Single substitutions in a nanobody designed against OmpR

The target is OmpR, a bacterial DNA-binding transcriptional regulator, with this sequence: MSNPAALAEGEKILVVDDDARLRRLLERFLDEQGYRVRAVENTEQMDRLLSRELFQLVVLDLMLPGEDGLTACRRLREQNNQVPIIMLTAKGDEGSRIQGLELGADDYLAKPFNPRELLARIKAVLRRQAPLVPGAPAGADEVVTFGDYQLFLATRELKKGDEVHMLTTGEFAVLKALVQHAREPLTRDKLMNLARGREWDALERSIDVQISRLRRLIEPDPSKPRYIQTVWGVGYVFVPDGNARKA

The starting binder is a nanobody (VHH) of 124 residues: QVQLVESGGGLVQAGDSLTLSCAASGRTSEIYTMGWFRQHPGKEREFVASIDLLAGLEYYADSVKGRFTISRDDVKNMVYLQMNSLKPEDTAVYYCAASKGFFGLDEAEDYDYWGQGTQVTVSS

Folding the sequences together gives this model.
């Protein structure tokens, strides 16, 4: 049996927020993007995890009961902990944003926020921490074409003409599984296993959501899909030329 | 862009139930929250309910909690508002709204896209 941890070897993110609903949303969202996520409710729990595990980034709420996020950020930096920090701030709290950056936070984001904006800020902060890769990878790009689209497997880009769409990790994983099994009807369970590379213990609805999102991106009419078709009683099938095949 | 079309409004009597529907079309892949607002005559739009499209967490204004239920159908890109035990005070134009954000979206400024509205009238 292959090692699921090796297949899910994504960057590890710690979320610190006292609101359980937001922790659940961020866990779901960031996990779908390929990150490993731990979420805790206060800075005491944050400190315990930071002492035991390596994290590539912390998403830290400013408004925490007990030790607030500004105090925690300052304390971590005084202890020479350089873990990247993105602060989550309250709506209209410009003073705290400035203080957070002065105390050593790497970025900030006001609530409520666009999840794709958080993702972009995470990627930007992590890019600053990674060494530059000399030159472009030589001739290794795998490209899958269908209709007017080109899916670049190495860079996770979907192109239509000059228009480039960066896929979420969830969207990419599902589309990749589908295109690699073209004209093979895949059950939701098999799609989930192929796309996530791990056992699922919770969320079959995630596949249907990803399919709906993919259809909105690539189908000329998502209500009449050509490329990602439903096979009644089975699941989904990718049809590269946009024509259904008789069973 | 995202287009939102409400349906299901109408005239009902106090105590009745009514289901509103909102169909979303266009570039809906960037939408993470859908919600309902209502506007009473001469008043500003007020929050009614919202649902996030990732985890399905539901949020309700206090005035409708226990009577209204929001739900979704992600395959059809539909969101519904089931309104039970309707009162004359529920009379308003109901608007579907969608947002690129999530969590705590209870103000009109938090929403990026709006439908044209559907009238709900509750008579005594």
């Amino acid at each position: 049996m292959s090692n699921p941890a090796a297949l899910a070897e994504g960057e590890k993110i710690l979320v610190v927020d006292d609101d359980a609903r937001l922790r659940r949303l961020l866990e779901r969202f960031l996990d779908e993007q390929g990150y490993r996520v731990r979420a805790v409710e206060n800075t005491e729990q944050m400190d315990r995890l930071l002492s035991r595990e390596l994290f590539q980034l912390v998403v830290l709420d400013l408004m925490l009961p007990g030790e607030d996020g500004l105090t925690a950020c300052r304390r971590l930096r005084e202890q020479n902990n350089q873990v990247p920090i993105i602060m989550l701030t309250a709506k209209g709290d410009e003073g705290s944003r400035i203080q957070g950056l002065e105390l050593g936070a790497d970025d900030y984001l006001a609530k409520p926020f666009n999840p794709r904006e958080l993702l972009a800020r995470i990627k930007a902060v992590l890019r600053r921490q990674a060494p530059l890769v000399p030159g472009a990878p030589a001739g290794a790009d795998e490209v899958v074409t269908f209709g007017d689209y080109q899916l670049f497997l190495a860079t996770r880009e979907l192109k239509k003409g000059d228009e480039v769409h960066m896929l979420t990790t969830g969207e990419f994983a599902v589309l990749k599984a589908l295109v690699q099994h073209a004209r093979e009807p895949l059950t939701r369970d098999k799609l989930m296993n192929l796309a996530r590379g791990r056992e699922w213990d919770a969320l079959e609805r995630s596949i249907d959501v990803q399919i709906s999102r993919l259809r909105r991106l690539i189908e000329p009419d998502p209500s009449k899909p050509r490329y990602i078709q439903t096979v009644w009683g089975v699941g989904y099938v990718f049809v590269p030329d946009g024509n259904a095949r008789k069973a | 862009q995202v287009q939102l079309v409400e349906s299901g409004g109408g005239l009902v009597q106090a105590g009745d139930s009514l289901t509103l529907s909102c169909a979303a079309s266009g570039r809906t892949s960037e939408i993470y929250t859908m919600g309902w607002f209502r506007q009473h005559p001469g008043k500003e739009r007020e929050f009614v309910a919202s649902i996030d499209l990732l985890a399905g967490l539901e949020y309700y204004a206090d005035s409708v909690k226990g009577r209204f239920t929001i739900s979704r159908d992600d395959v059809k890109n539909m969101v519904y508002l089931q309104m039970n035990s309707l009162k004359p005070e529920d009379t308003a134009v109901y608007y579907c709204a969608a947002s690129k954000g999530f969590f705590g979206l209870d103000e009109a400024e938090d929403y990026d896209y709006w439908g044209q509205g559907t009238q709900v009238t509750v008579s005594s």

The site on OmpR combines helices and loops. One helical stretch presents the nonpolar Leu22, Leu25, Leu26 and Phe29 alongside the charged Arg21, Arg24, Arg28 and Glu32. Loops supply Asp19, Lys91, Pro112, Phe113 and Asn114, and another helix contributes Pro115 and Arg116. The nanobody reaches this surface with all three of its binding loops, CDR1, CDR2 and CDR3. Residues are numbered sequentially along each chain, not by an antibody numbering scheme.

All structures and outcomes here come from computation, and none has been measured. Each variant carries one substitution and is compared with the reference, the best design up to that point, which is initially the starting nanobody.

Changing tyrosine 59 to threonine, in CDR2, is predicted to be damaging. In the reference, Tyr59 lies against the target's Arg21, and an aromatic ring makes a good partner for the long, flat-tipped side chain of arginine. Threonine may be too short to replace it, though the variant has no reliable modelled pose in which to check. Tyrosine stays.

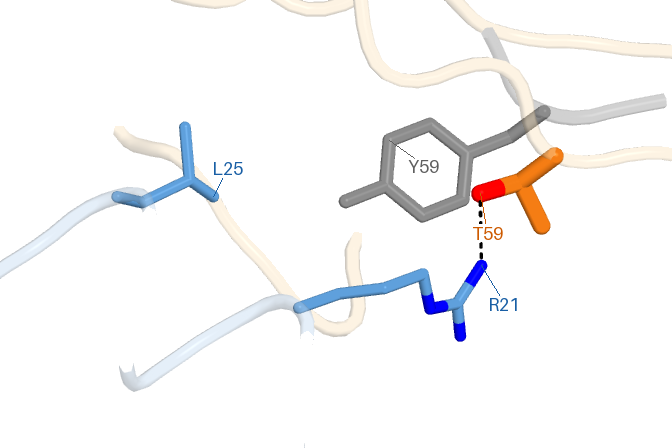
Tyrosine 59 to threonine, with the old side chain in gray, the new one in orange and the target's Arg21 and Leu25 in blue. Dashes in these pictures mark polar contacts in a single prediction; a bond that most other predictions lack is treated as absent in the text.

With leucine 57 changed to glycine, also in CDR2, the nanobody is less likely to bind, by the model. Leu57 rests against the target's Arg21 and Leu25. Glycine removes that side chain and makes the backbone more flexible. Either effect could matter, and the variant's placement is too uncertain to separate them.

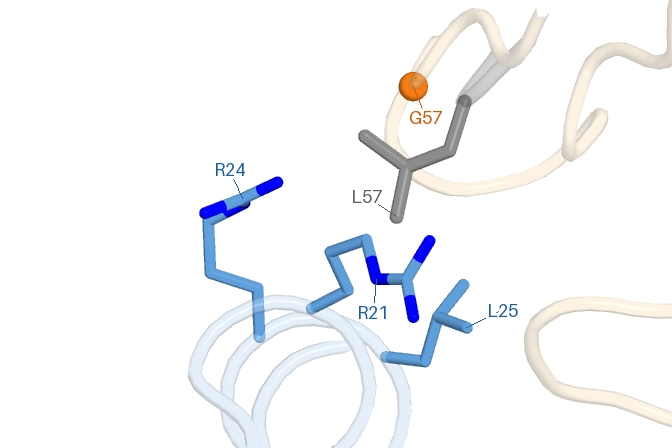
Leucine 57 to glycine, beside the target's Arg21, Arg24 and Leu25.

In CDR3, glycine 101 to alanine is predicted to be advantageous. The glycine only grazes the target's Phe113, Asn114 and Pro115, whereas alanine settles against Pro112 and Phe113. The added methyl group probably fills a small space beside these nonpolar residues, and it may also steady the loop. This variant becomes the reference.

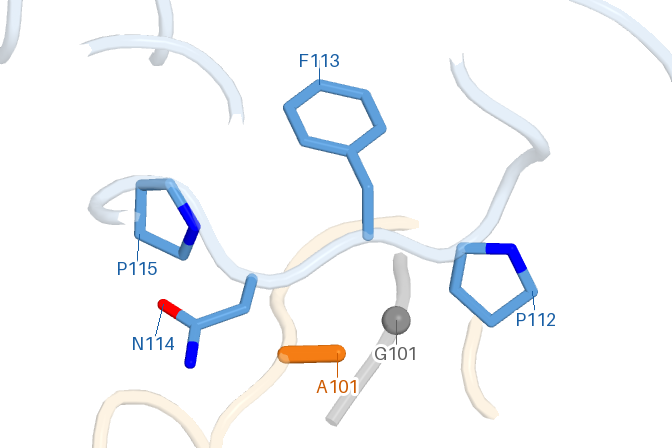
Glycine 101 to alanine, with the target's Pro112, Phe113, Asn114 and Pro115.

The substitution of tyrosine 32 to aspartate, in CDR1, is strongly disfavored by the calculation. Tyr32 contacts the target's Phe29, Pro115 and Arg116, and also forms a hydrogen bond to Arg116. An acid near an arginine might seem attractive, but aspartate is short and offers little to the nonpolar phenylalanine and proline. The model cannot place this variant with confidence, so the loss of the ring is a likely cause rather than a demonstrated one.

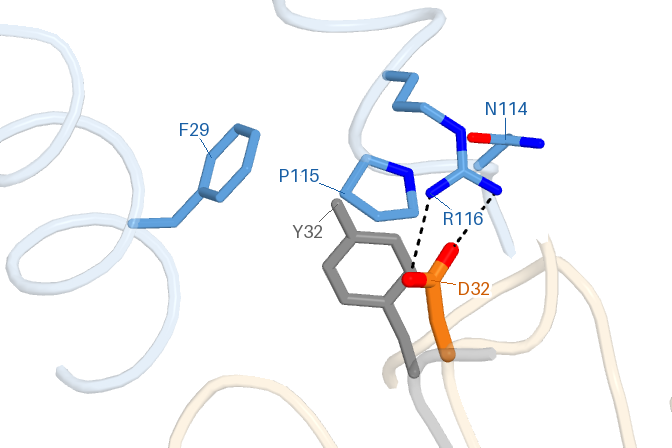
Tyrosine 32 to aspartate, near the target's Phe29, Asn114, Pro115 and Arg116.

Leucine 54 to isoleucine, in CDR2, is predicted to be tolerated, with no clear gain or loss. Leu54 touches the target's Arg28 and Phe29 and makes a backbone hydrogen bond to Arg28. Isoleucine keeps these interactions and also reaches Leu25. The two side chains match in size and are both nonpolar, which plausibly makes them interchangeable here. The reference keeps leucine.

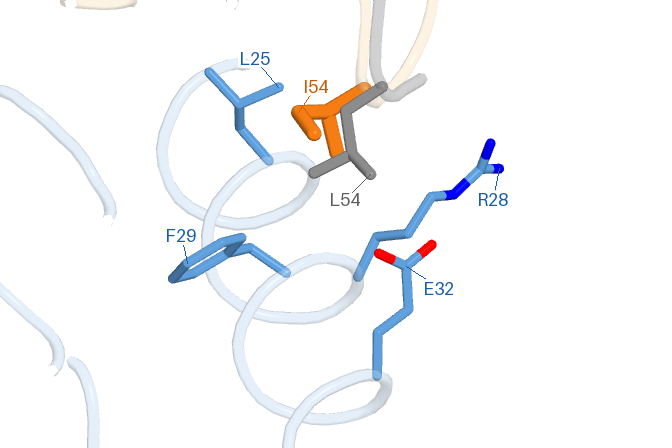
Leucine 54 to isoleucine, with the target's Leu25, Arg28, Phe29 and Glu32.

A variant that changes phenylalanine 102 to tryptophan, in CDR3, is predicted to bind far worse. Phe102 sits among the target's Leu22, Leu25, Leu26, Phe113 and Pro115, and its backbone is hydrogen-bonded to the backbone of Phe113. Tryptophan is aromatic too, but its larger ring system may not fit so enclosed a space. No dependable pose emerges to confirm this, and phenylalanine is retained.

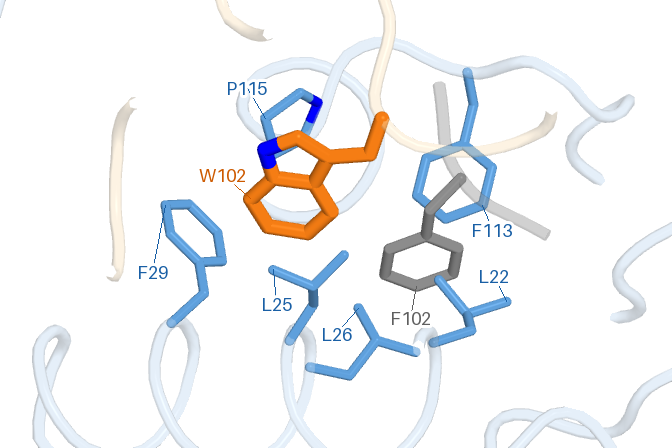
Phenylalanine 102 to tryptophan, among the target's Leu22, Leu25, Leu26, Phe29, Phe113 and Pro115.

The calculation disfavors glutamate 58 to tyrosine, in CDR2. Glu58 forms a hydrogen bond to the target's Arg21 through its backbone, which tyrosine could in principle do as well. The known contact therefore does not explain the result, and the variant's pose is uncertain. Losing a negative charge near an arginine-rich helix is one possible cause.

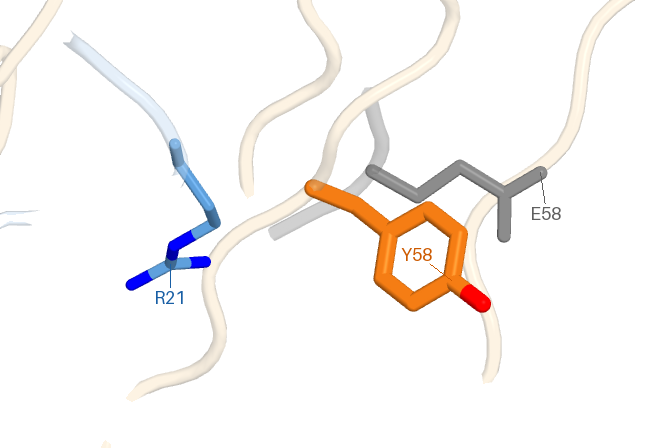
Glutamate 58 to tyrosine, next to the target's Arg21.

Leucine 57 to glutamate leaves the nanobody about as likely to bind, by the model. Leucine contacts the target's Arg21 and Leu25. Glutamate still lies along Arg21 and forms salt bridges with Arg21 and Arg24, but gives up Leu25. Elsewhere, the binder's Phe103 picks up a contact with the target's Lys111. The charge pairing appears to offset the lost nonpolar contact without exceeding it, so the reference is unchanged.

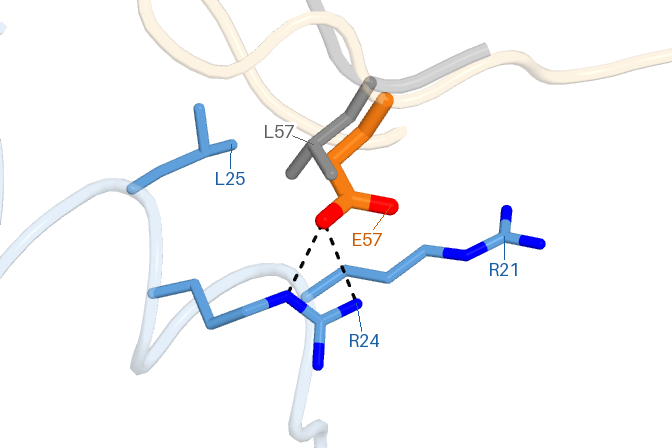
Leucine 57 to glutamate, facing the target's Arg21, Arg24 and Leu25.

At the same position, leucine 57 to phenylalanine is predicted to bind far better. The ring keeps leucine's contacts with the target's Arg21 and Leu25 and extends to Arg24. A broad aromatic face can cover a leucine while lying against neighboring arginines, so it probably serves both the nonpolar and the charged parts of this patch. The variant, carrying Ala101 and Phe57, is the new reference.

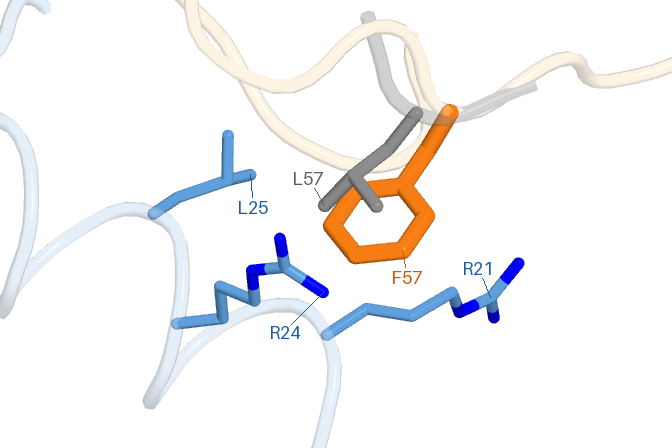
Leucine 57 to phenylalanine, with the target's Arg21, Arg24 and Leu25.

Changing phenylalanine 102 to glutamine is predicted to be severely damaging. The substitution removes the ring from its nest among the target's Leu22, Leu25, Leu26, Phe113 and Pro115. A polar amide would find few hydrogen-bonding partners among those side chains and would fill the space poorly. This is an inference from the reference, since the model finds no trustworthy arrangement for the variant.

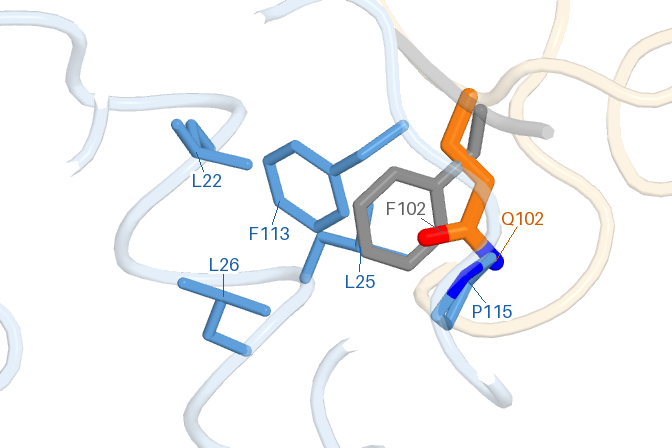
Phenylalanine 102 to glutamine, among the target's Leu22, Leu25, Leu26, Phe113 and Pro115.

Phenylalanine 102 to arginine makes the nanobody much less likely to bind, by the model. Again the variant has no well-defined pose. Burying a charge in the nonpolar pocket that holds Phe102 would be costly. Together with tryptophan and glutamine, this suggests that the pocket selects for both size and nonpolar character.

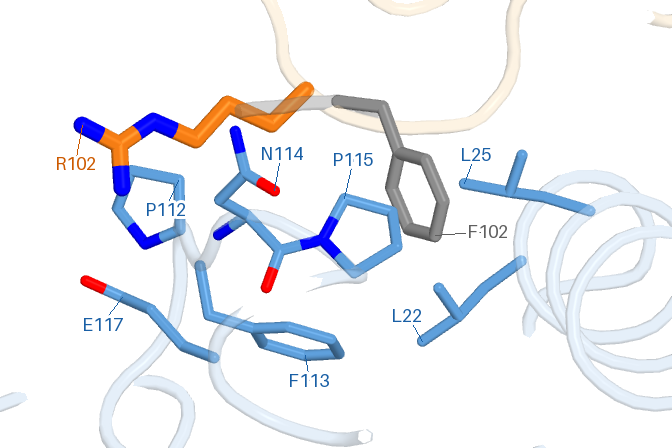
Phenylalanine 102 to arginine, near the target's Leu22, Leu25, Pro112, Phe113, Asn114, Pro115 and Glu117.

The calculation strongly disfavors phenylalanine 57 to alanine. Where the ring spans the target's Arg21, Arg24 and Leu25, alanine touches only Arg21. The effect spreads: the binder's Tyr32 no longer nestles against Phe29 and Arg116, and its Leu54 loses Leu25. New contacts from the binder's Ala55 to Leu25 and from its Phe103 to Lys111 evidently do not compensate. As the glycine variant also suggests, position 57 seems to need a side chain with enough reach to engage the helix. Phenylalanine stays.

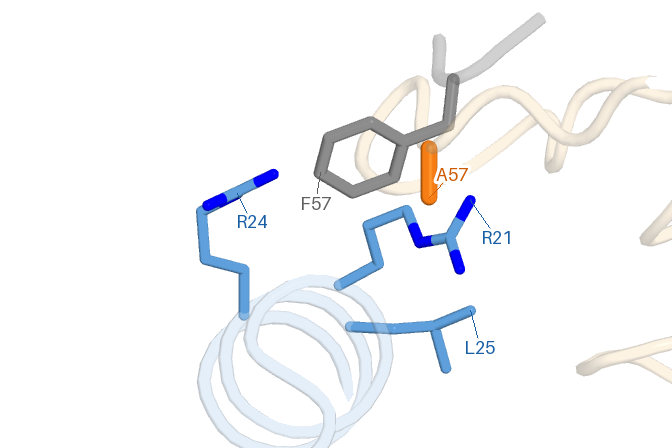
Phenylalanine 57 to alanine, beside the target's Arg21, Arg24 and Leu25.

With tyrosine 59 changed to arginine, the design is predicted to bind worse. The ring that lay against the target's Arg21 gives way to a positive charge close to that same arginine. Repulsion probably adds to the cost of losing the ring, although the uncharged threonine is also disfavored here.

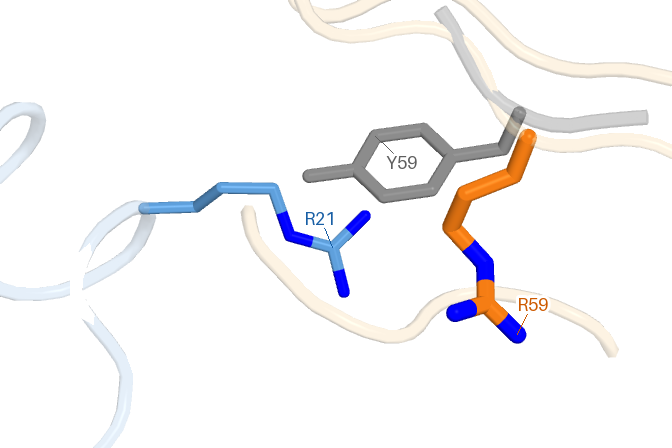
Tyrosine 59 to arginine, next to the target's Arg21.

Leucine 54 to isoleucine, now made on the reference containing Phe57, is predicted to be neutral. In this background leucine already contacts the target's Leu25, Arg28 and Phe29. Isoleucine contacts the same residues but lacks the backbone hydrogen bond to Arg28. The similar outcome in both backgrounds suggests that nonpolar bulk matters more than that bond or the exact branching. Leucine is kept.

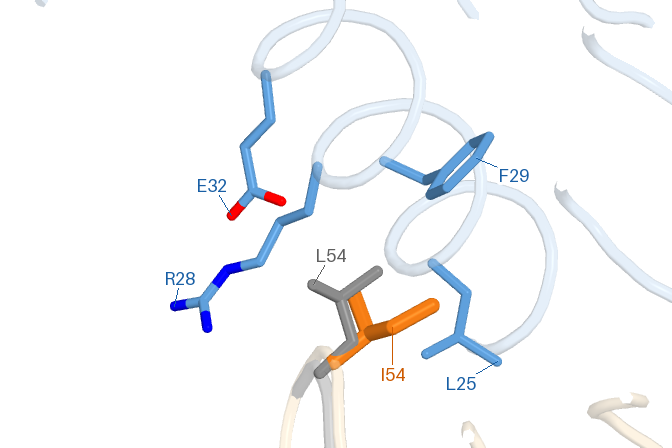
Leucine 54 to isoleucine in the Phe57 background, with the target's Leu25, Arg28, Phe29 and Glu32.

Alanine 55 to leucine, in CDR2, is favored by the calculation. Alanine only brushes the target's Leu25 and Arg28, while leucine lies against both and against Arg24. It probably covers spare nonpolar surface, including the hydrocarbon stems of the arginines. CDR3 adjusts too: the binder's Lys100 meets the target's Asn114, and its Phe102 gains Phe29 while losing the backbone hydrogen bond to Phe113. Leu55 joins Phe57 and Ala101 in the reference.

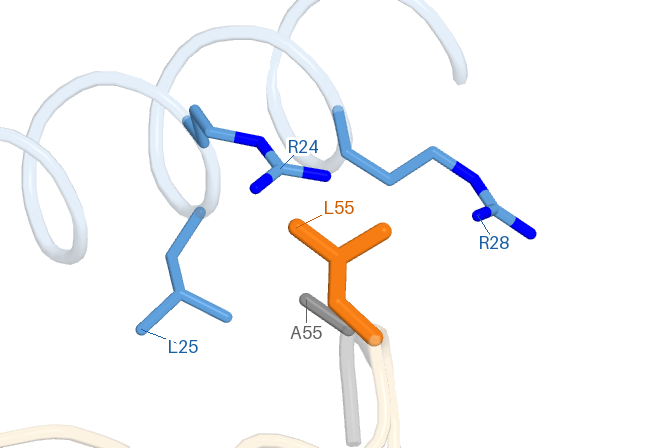
Alanine 55 to leucine, with the target's Arg24, Leu25 and Arg28.

Tyrosine 59 to leucine is predicted to be damaging. Unlike tyrosine, leucine holds no consistent contact with Arg21 or any other target residue. The binder's Phe103 now touches Arg21 and its Phe102 regains the backbone bond to Phe113, while its Lys100 loses Asn114. With threonine, arginine and leucine all disfavored, the likeliest reading is that the target's Arg21 prefers an aromatic ring here. The substitution is not carried forward.

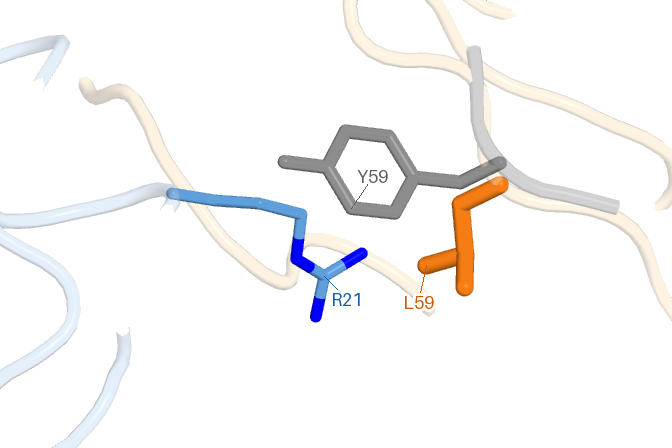
Tyrosine 59 to leucine, near the target's Arg21.

The best design overall combines glycine 101 to alanine, leucine 57 to phenylalanine and alanine 55 to leucine. It is predicted to bind far better than the starting nanobody, and its interface is modelled with confidence. Its sequence is: QVQLVESGGGLVQAGDSLTLSCAASGRTSEIYTMGWFRQHPGKEREFVASIDLLLGFEYYADSVKGRFTISRDDVKNMVYLQMNSLKPEDTAVYYCAASKAFFGLDEAEDYDYWGQGTQVTVSS

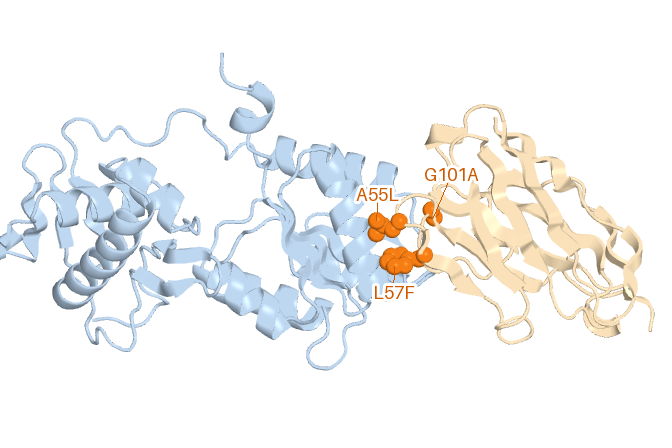
The whole final complex, with OmpR in pale blue, the nanobody in pale orange and the side chains that differ from the start as orange spheres.

For this target, the predictions favor a binder that covers the nonpolar surface around Leu25 and lays aromatic rings against the bordering arginines. In CDR3, they favor phenylalanine at 102, in the pocket formed by the target's Leu22, Leu25, Leu26, Phe29, Phe113 and Pro115, and alanine over glycine at 101, beside Pro112 and Phe113. In CDR1, they favor keeping Tyr32 against the target's Phe29, Pro115 and Arg116. In CDR2, they favor leucine or isoleucine at 54, leucine at 55, phenylalanine at 57, glutamate at 58 and tyrosine at 59, together following the target's helix from Arg21 to Phe29.

The predictions argue against a larger, polar or charged residue at 102, a very small one at 57, aspartate at 32, tyrosine at 58 and a nonaromatic residue at 59. Although the site is rich in arginine, neither acidic substitution tried is predicted to help. The computed gains all come from adding nonpolar bulk where a side chain leaves nearby target surface uncovered.